A binder for this DUF86 domain-containing protein faces a mixed surface of helices and loops, where positively charged side chains lie among methionines, aromatic rings and small polar groups. Covering such a surface strips water from charged and greasy groups alike, and the binder must offer something in return.

Target sequence: MRDSTAKDLRLLRGTLIYIEDIEQTLNRFGRDYETFYHDRVFFNTISMCLMQIGEYTVGNSGFSEEFKEKNSGKVDWKRLRNMRNMFAHSYSTMNERQIFRMATEYIPVYKEFCRQELARLKKEGR

The starting design is a helical minibinder of 71 residues: MQEEILKEARKVLRAMKKVDDPEDYEELAKILKDLLSELQELVWDEGAPDAISDEFWSIASQAEEVAKRFQ

The two are predicted to dock like this:
Amino acid sequence: MRDSTAKDLRLLRGTLIYIEDIEQTLNRFGRDYETFYHDRVFFNTISMCLMQIGEYTVGNSGFSEEFKEKNSGKVDWKRLRNMRNMFAHSYSTMNERQIFRMATEYIPVYKEFCRQELARLKKEGR
Amino acid sequence: MQEEILKEARKVLRAMKKVDDPEDYEELAKILKDLLSELQELVWDEGAPDAISDEFWSIASQAEEVAKRFQ
């Protein structure tokens, strides 16, 4: 297994762990935006998970450029980068409605990609 | 509509750079925050060229720099 592939595999596993945390948080608090907006524990937990998921898509510590290019038809990497940037900038760029939409609408789609790609990479590493 | 929001955001940012009164600054900052939030939601729904996304973050970064004058 090449070093870049091993990193990409580790990041896929890490991403799925944070996605599971998002799912458990949604199950615990509900899929209700008004609850999300008013409950700081709910909000901060979802935000931390999304921030880490986004962090895995940028920079030298994130998914390799080869991995991202190969999957550019399946994953909107710009959307994930913009998500990460929202958390890296000041409070004035935080959009609670958009954060909730990421967690409830996009994350299930990204989860399926991550699951499929993890399975594919594990077969290649054999 | 994305370009219309950016046009207005640029105007607000320019005004923020010139203002000295903290209360006037806070009013403009609130307007800019609302414009940027609206743009984020629209870009999410429609997608956007890289130029739109790049300008969004440029405006956000400049606004953060202006905010330092009032901190």
């Amino acid at each position: 297994m090449r070093d870049s592939t091993a990193k990409d595999l580790r990041l896929l596993r890490g991403t799925l762990i944070y996605i599971e945390d998002i799912e458990q948080t949604l199950n615990r608090f509900g899929r209700d935006y008004e609850t999300f907006y008013h409950d700081r524990v709910f909000f901060n937990t979802i935000s931390m998970c999304l921030m880490q998921i986004g962090e895995y898509t940028v920079g030298n510590s994130g998914f390799s450029e080869e991995f991202k290019e190969k999957n550019s038809g399946k994953v909107d990497w710009k959307r994930l980068r913009n998500m990460r940037n929202m958390f890296a900038h000041s409070y004035s760029t935080m959009n609670e409605r958009q954060i909730f939409r990421m967690a409830t609408e996009y994350i299930p789609v990204y989860k399926e990609f991550c699951r499929q790609e993890l399975a594919r990479l594990k077969k290649e590493g054999r | 509509m994305q370009e219309e929001i950016l046009k207005e955001a640029r105007k607000v940012l320019r005004a923020m750079k010139k203002v000295d009164d903290p209360e006037d600054y806070e009013e403009l900052a609130k307007i800019l925050k609302d414009l940027l939030s609206e743009l984020q939601e629209l870009v999410w729904d429609e997608g956007a060229p890289d130029a739109i996304s790049d300008e969004f973050w440029s405006i956000a970064s400049q606004a953060e720099e202006v905010a330092k004058r009032f901190q």

Every verdict on binding here comes from a computed assessment of a predicted structure, not from measurement. Each variant is compared with the parent, the best design so far. The starting design has no reliably predicted position on the target.

## Variant 1

Trp44 to Gln in helix 2, Ala48 to Trp in the following loop and Glu64 to His in helix 3 together rank worse. Neither design docks convincingly, so contacts cannot explain the drop. The starting design remains the parent.

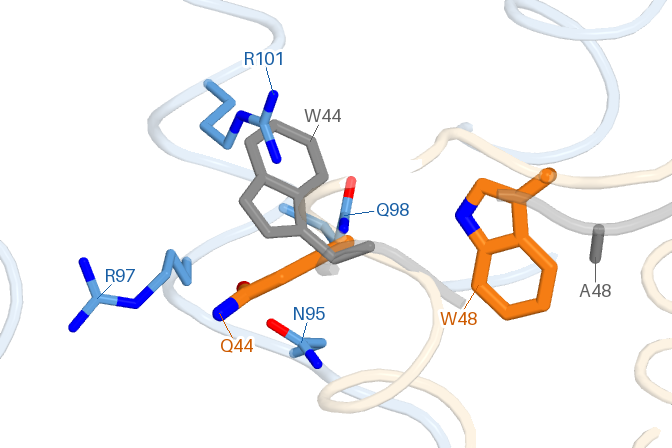
Trp44 to Gln and Ala48 to Trp near target Asn95, Arg97, Gln98 and Arg101, with the old binder overlaid on the new pose (old side chains gray, new orange, target residues blue). Here and below, any dashes link polar atoms that lie close in one sampled model; the text counts only contacts that most of the models share.

## Variant 2

Gln2 to Met in helix 1 and Asp24 to Glu in helix 2 leave predicted affinity about the same. Neither new side chain keeps in touch with the target, and neither is retained.

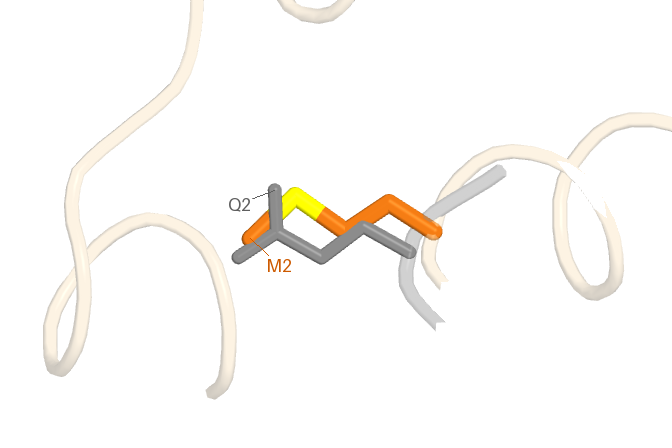
Gln2 to Met, with no target residue near enough to draw.

## Variant 3

With Gln40 to Ser and Trp44 to Gln, both in helix 2, the design is predicted to bind worse and is dropped. Its placement is again uncertain. Both variants lacking Trp44 fare worse, which suggests that the ring matters, though neither isolates it.

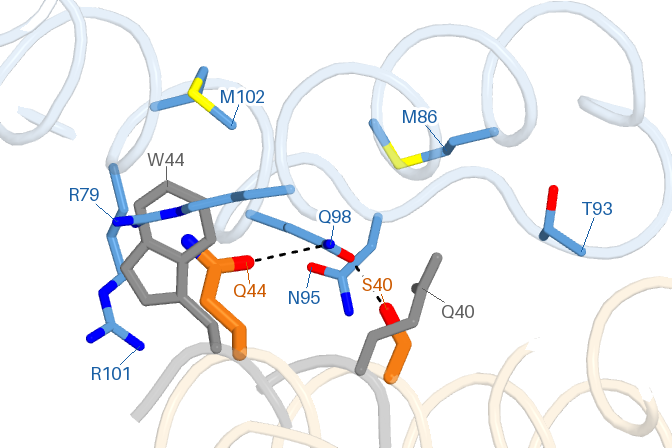
Gln40 to Ser and Trp44 to Gln, with target residues including Arg79, Met86, Gln98 and Met102.

## Variant 4

Ser53 to Asp, in helix 3, makes predicted affinity rise sharply. The binder now takes a well-defined position, with Asp53 forming a salt bridge to target Lys78. A carboxylate can pair with this positive charge as a serine hydroxyl cannot, and that probably anchors the helix. This variant becomes the parent.

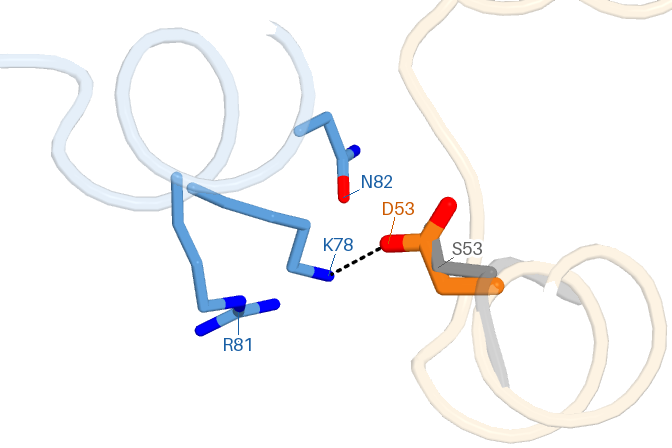
Ser53 to Asp beside target Lys78, Arg81 and Asn82.

## Variant 5

Tyr25 to Phe and Lys33 to Ser in helix 2, with Ser61 to Asn in helix 3, give a poorer predicted binder. Phenylalanine lacks tyrosine's hydroxyl, and the hydrogen bond to target Tyr91 disappears. Lys33 grazes target Tyr91, Ser92 and Met94, whereas serine reaches only Ser92. Asn61 gains a hydrogen bond to target His89, but binder Glu64 loses its own, so the gain looks like a mere exchange. The parent stands.

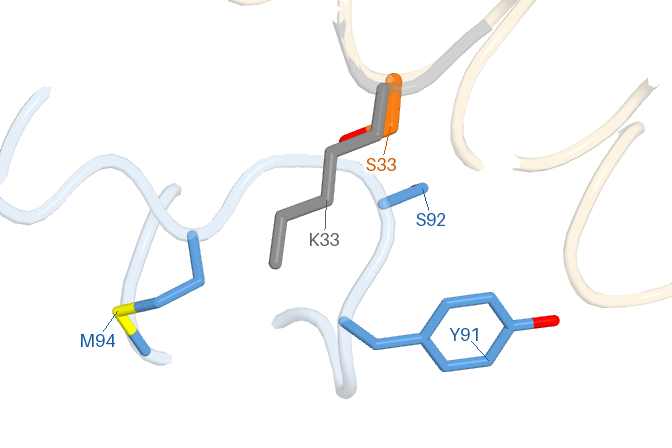
Lys33 to Ser near target Tyr91, Ser92 and Met94.

## Variant 6

Gln40 to Ser and Glu41 to Gln, neighbours in helix 2, rank worse and are discarded. Gln40 hydrogen-bonds to the target's Asn95 and Thr93 backbone, while the shorter serine bonds only to Gln98. Neutral Gln41 gives up the salt bridge to target Arg101 and the hydrogen bond to Gln98. Binder Asp53 also switches its salt bridge from Lys78 to Arg81, so the cost may be spread across the interface.

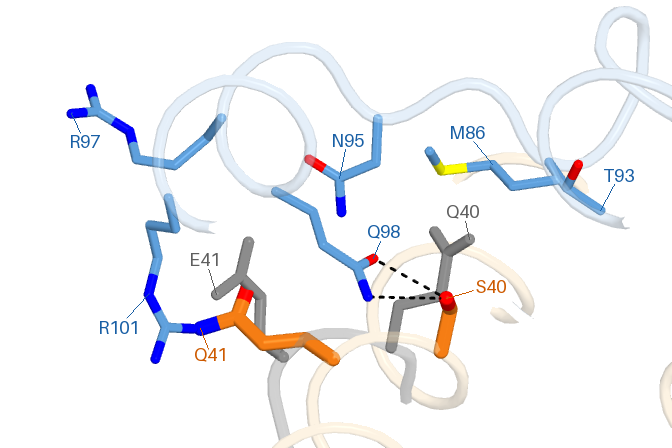
Gln40 to Ser and Glu41 to Gln facing target Thr93, Asn95, Gln98 and Arg101.

## Variant 7

Asp53 to Leu is predicted to bind far worse. Leucine rests against target Lys78 and Asn82 but cannot form the salt bridge, and binder Gln40 and Glu41 lose hydrogen bonds too. Since serine also does much worse here, the position seems to need charge more than bulk. Asp53 stays.

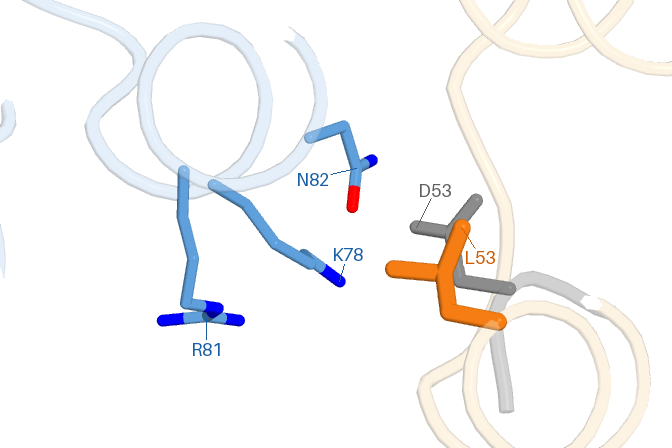
Asp53 to Leu beside target Lys78, Arg81 and Asn82.

## Variant 8

Glu64 to Asp ranks about level with the parent. The shorter acid keeps the hydrogen bond to target His89 and adds one to Ser90, but no longer lies against the histidine. These changes may cancel, and the replacement is not adopted.

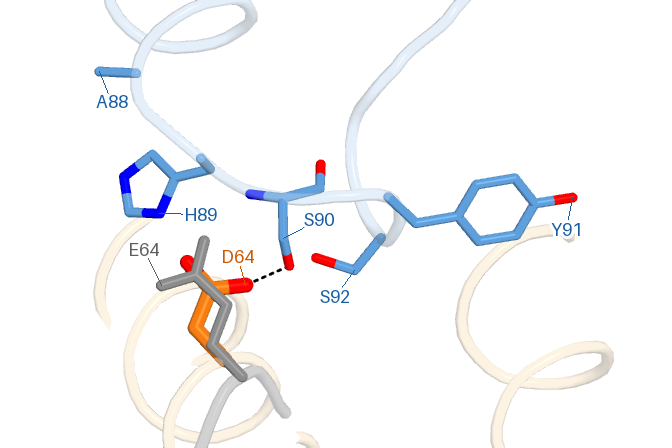
Glu64 to Asp beside target residues Ala88 through Ser92.

## Variant 9

After Leu36 to Ile and Glu41 to Lys, both in helix 2, predicted affinity falls. Packing at position 36 shifts from target Ser92 to Thr93. Lys41 only brushes Gln98 and puts a positive charge where the parent pairs with target Arg101. That reversal is the likelier cause, though it is not tested alone. Both are dropped.

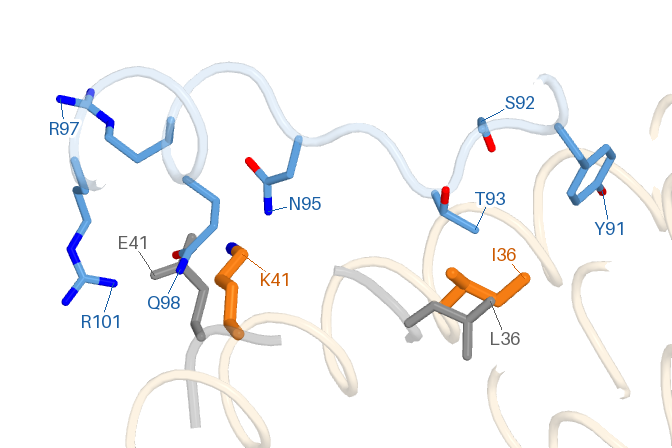
Leu36 to Ile and Glu41 to Lys, with target Ser92, Thr93, Gln98 and Arg101.

## Variant 10

Asp53 to Thr, Trp57 to Glu and Ala60 to Met, all in helix 3, make a far poorer predicted binder, with no dependable placement. In the parent, Trp57 hydrogen-bonds to target Asn82 and spreads across Asn85, Met86, His89 and Thr93, while Ala60 lightly meets the target loop. Removing the ring is plausibly costly, but losing Asp53 could explain much by itself. The parent is kept.

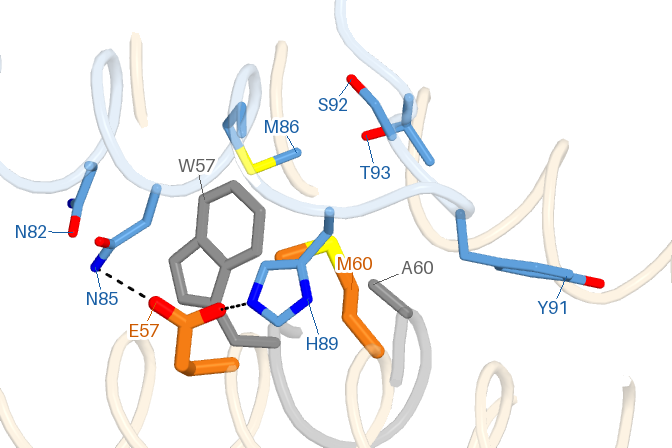
Trp57 to Glu and Ala60 to Met against target Asn82, Met86, His89 and Thr93.

## Variant 11

Pro49 to Tyr, in the loop before helix 3, ranks worse and is set aside. Proline hardly reaches target Lys78, whereas tyrosine presses against Lys78, Arg79 and Asn82 and hydrogen-bonds to Arg79. However, Lys78 loses its links to binder Asp53 and the Ala48 backbone, and binder Trp57 loses its bond to Asn82. The new contacts apparently displace more valuable ones.

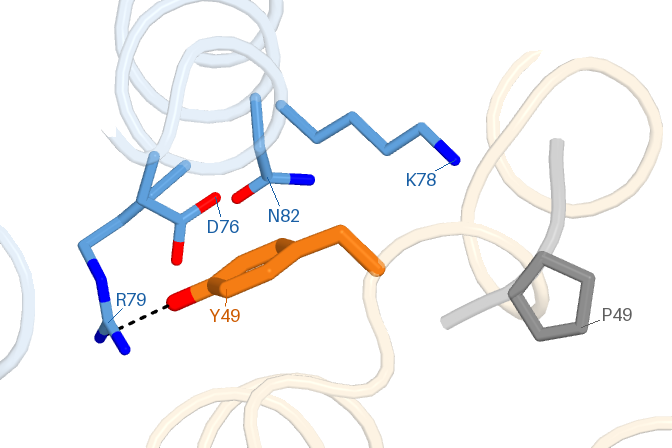
Pro49 to Tyr near target Asp76, Lys78, Arg79 and Asn82, with the old binder overlaid on the new pose.

## Variant 12

Glu41 to Ile with Glu64 to Ser is predicted to bind worse. Isoleucine cannot keep the polar links to target Gln98 and Arg101, and Ser64 trades target His89 for a hydrogen bond to Ser90. As with glutamine and lysine at position 41, binder Trp44 comes away from Arg101. The pattern favors glutamate there, although each test includes a second replacement. Neither change is kept.

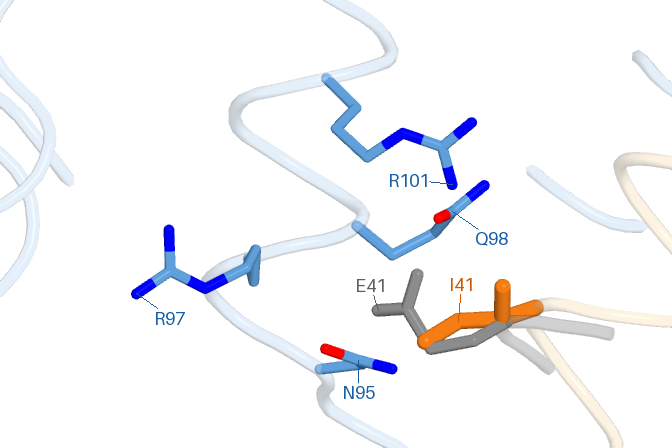
Glu41 to Ile facing target Asn95, Arg97, Gln98 and Arg101.

## Variant 13

Gln40 to Met with Glu64 to Asp gives a better predicted binder. Methionine exchanges glutamine's hydrogen bonds for packing against target Met86, Thr93, Asn95 and Gln98, while Asp64 hydrogen-bonds to His89 and Ser92. Because Asp64 alone makes little difference, the gain probably comes from Met40, whose flexible nonpolar chain can fit this partly greasy patch. Both replacements enter the parent.

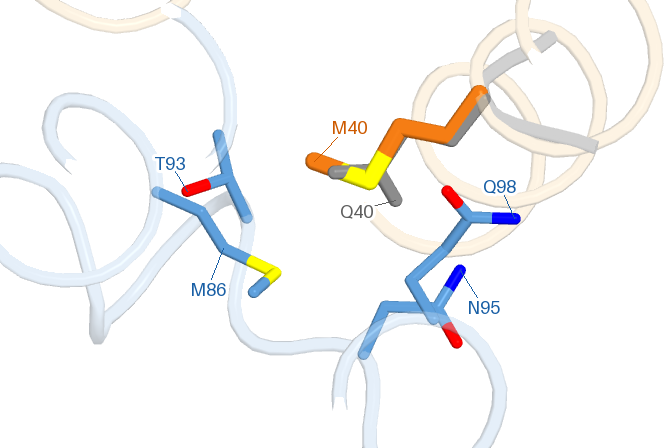
Gln40 to Met among target Met86, Thr93, Asn95 and Gln98.

## Variant 14

Lys17 to Glu, in helix 1, leaves the ranking essentially unchanged. Neither side chain makes a lasting contact with the target, which may be why reversing the charge is tolerated. Lys17 stays.

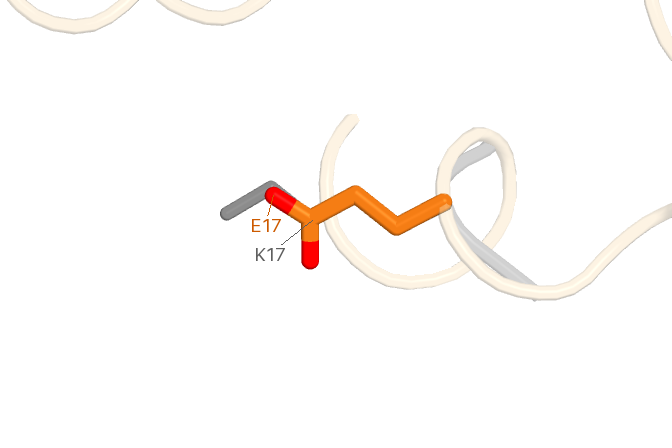
Lys17 to Glu, with no target residue within drawing range.

## Variant 15

Lys17 to Glu, Asp24 to Glu and Ala67 to Ile together rank far worse and are rejected. The first two make no persistent target contact and appear in earlier neutral variants, so suspicion falls on position 67 in helix 3. Both alanine and isoleucine sit against target Tyr91, but the bulkier chain may shift the binder: contacts grow at target His89 and Ser92, while binder Trp44 loses its hold on Glu105. The contacts only partly explain so large a drop.

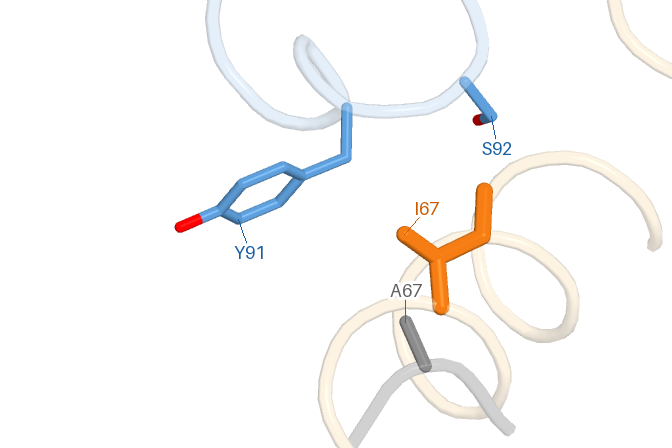
Ala67 to Ile beside target Tyr91 and Ser92.

## Variant 16

With Ala48 to Ser in the loop, and Phe56 to Leu and Asp64 to Glu in helix 3, predicted affinity rises. Ser48 keeps the backbone hydrogen bond to target Lys78, Leu56 gives up phenylalanine's contact with Thr93, and Glu64 regains packing against His89 while losing the bond to Ser92. Binder Lys33 and Leu36 settle onto target Ser92 and Thr93 respectively, and Met40 moves from Met86, Thr93 and Asn95 to Asn82. Repacking may explain the gain, but no single replacement can be credited. All three are carried forward.

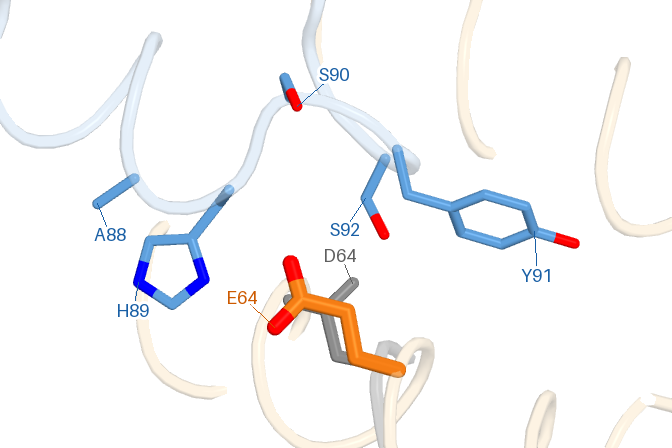
Asp64 to Glu beside target residues Ala88 through Ser92.

## What the target wants

Variant 16 is the best design overall, with a confidently modelled interface, and is predicted to bind far better than the start. It carries Gln40 to Met, Ala48 to Ser, Ser53 to Asp and Phe56 to Leu.

Final sequence: MQEEILKEARKVLRAMKKVDDPEDYEELAKILKDLLSELMELVWDEGSPDAIDDELWSIASQAEEVAKRFQ

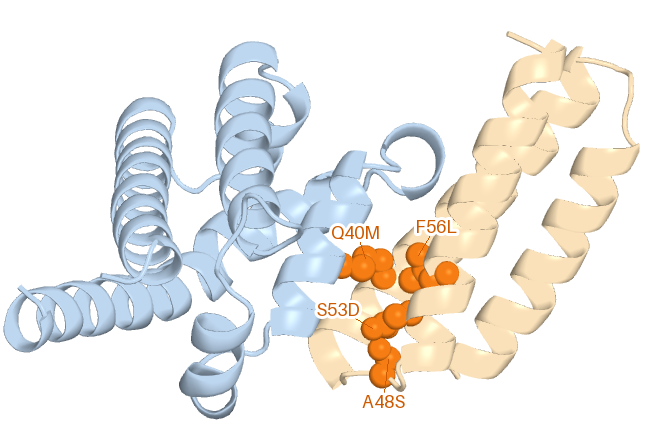
The final complex, with the target pale blue, the binder pale orange and side chains that differ from the start as orange spheres.

The predictions favor acids facing the target's positive charges, above all Asp53 opposite Lys78. In the final model, binder Asp50 also pairs with Lys78 and Asp45 with Arg101, while Glu41 hydrogen-bonds to Asn95.

They also favor large packing groups on helices 2 and 3: Trp44 against target Arg79, Met83, Met102 and Tyr106, Trp57 across Asn82, Met86 and His89, and a flexible methionine at binder position 40. Near target His89 and Tyr91, the preferred designs keep either acid at position 64, a hydrogen-bonding tyrosine at 25 and a small residue at 67, though much of this evidence comes from combined replacements.

The predictions argue against removing the negative charge at binder positions 53 or 41, and against adding bulk at 49 or, probably, 67. Extra contact is a poor trade when it breaks the salt bridge between Asp53 and target Lys78.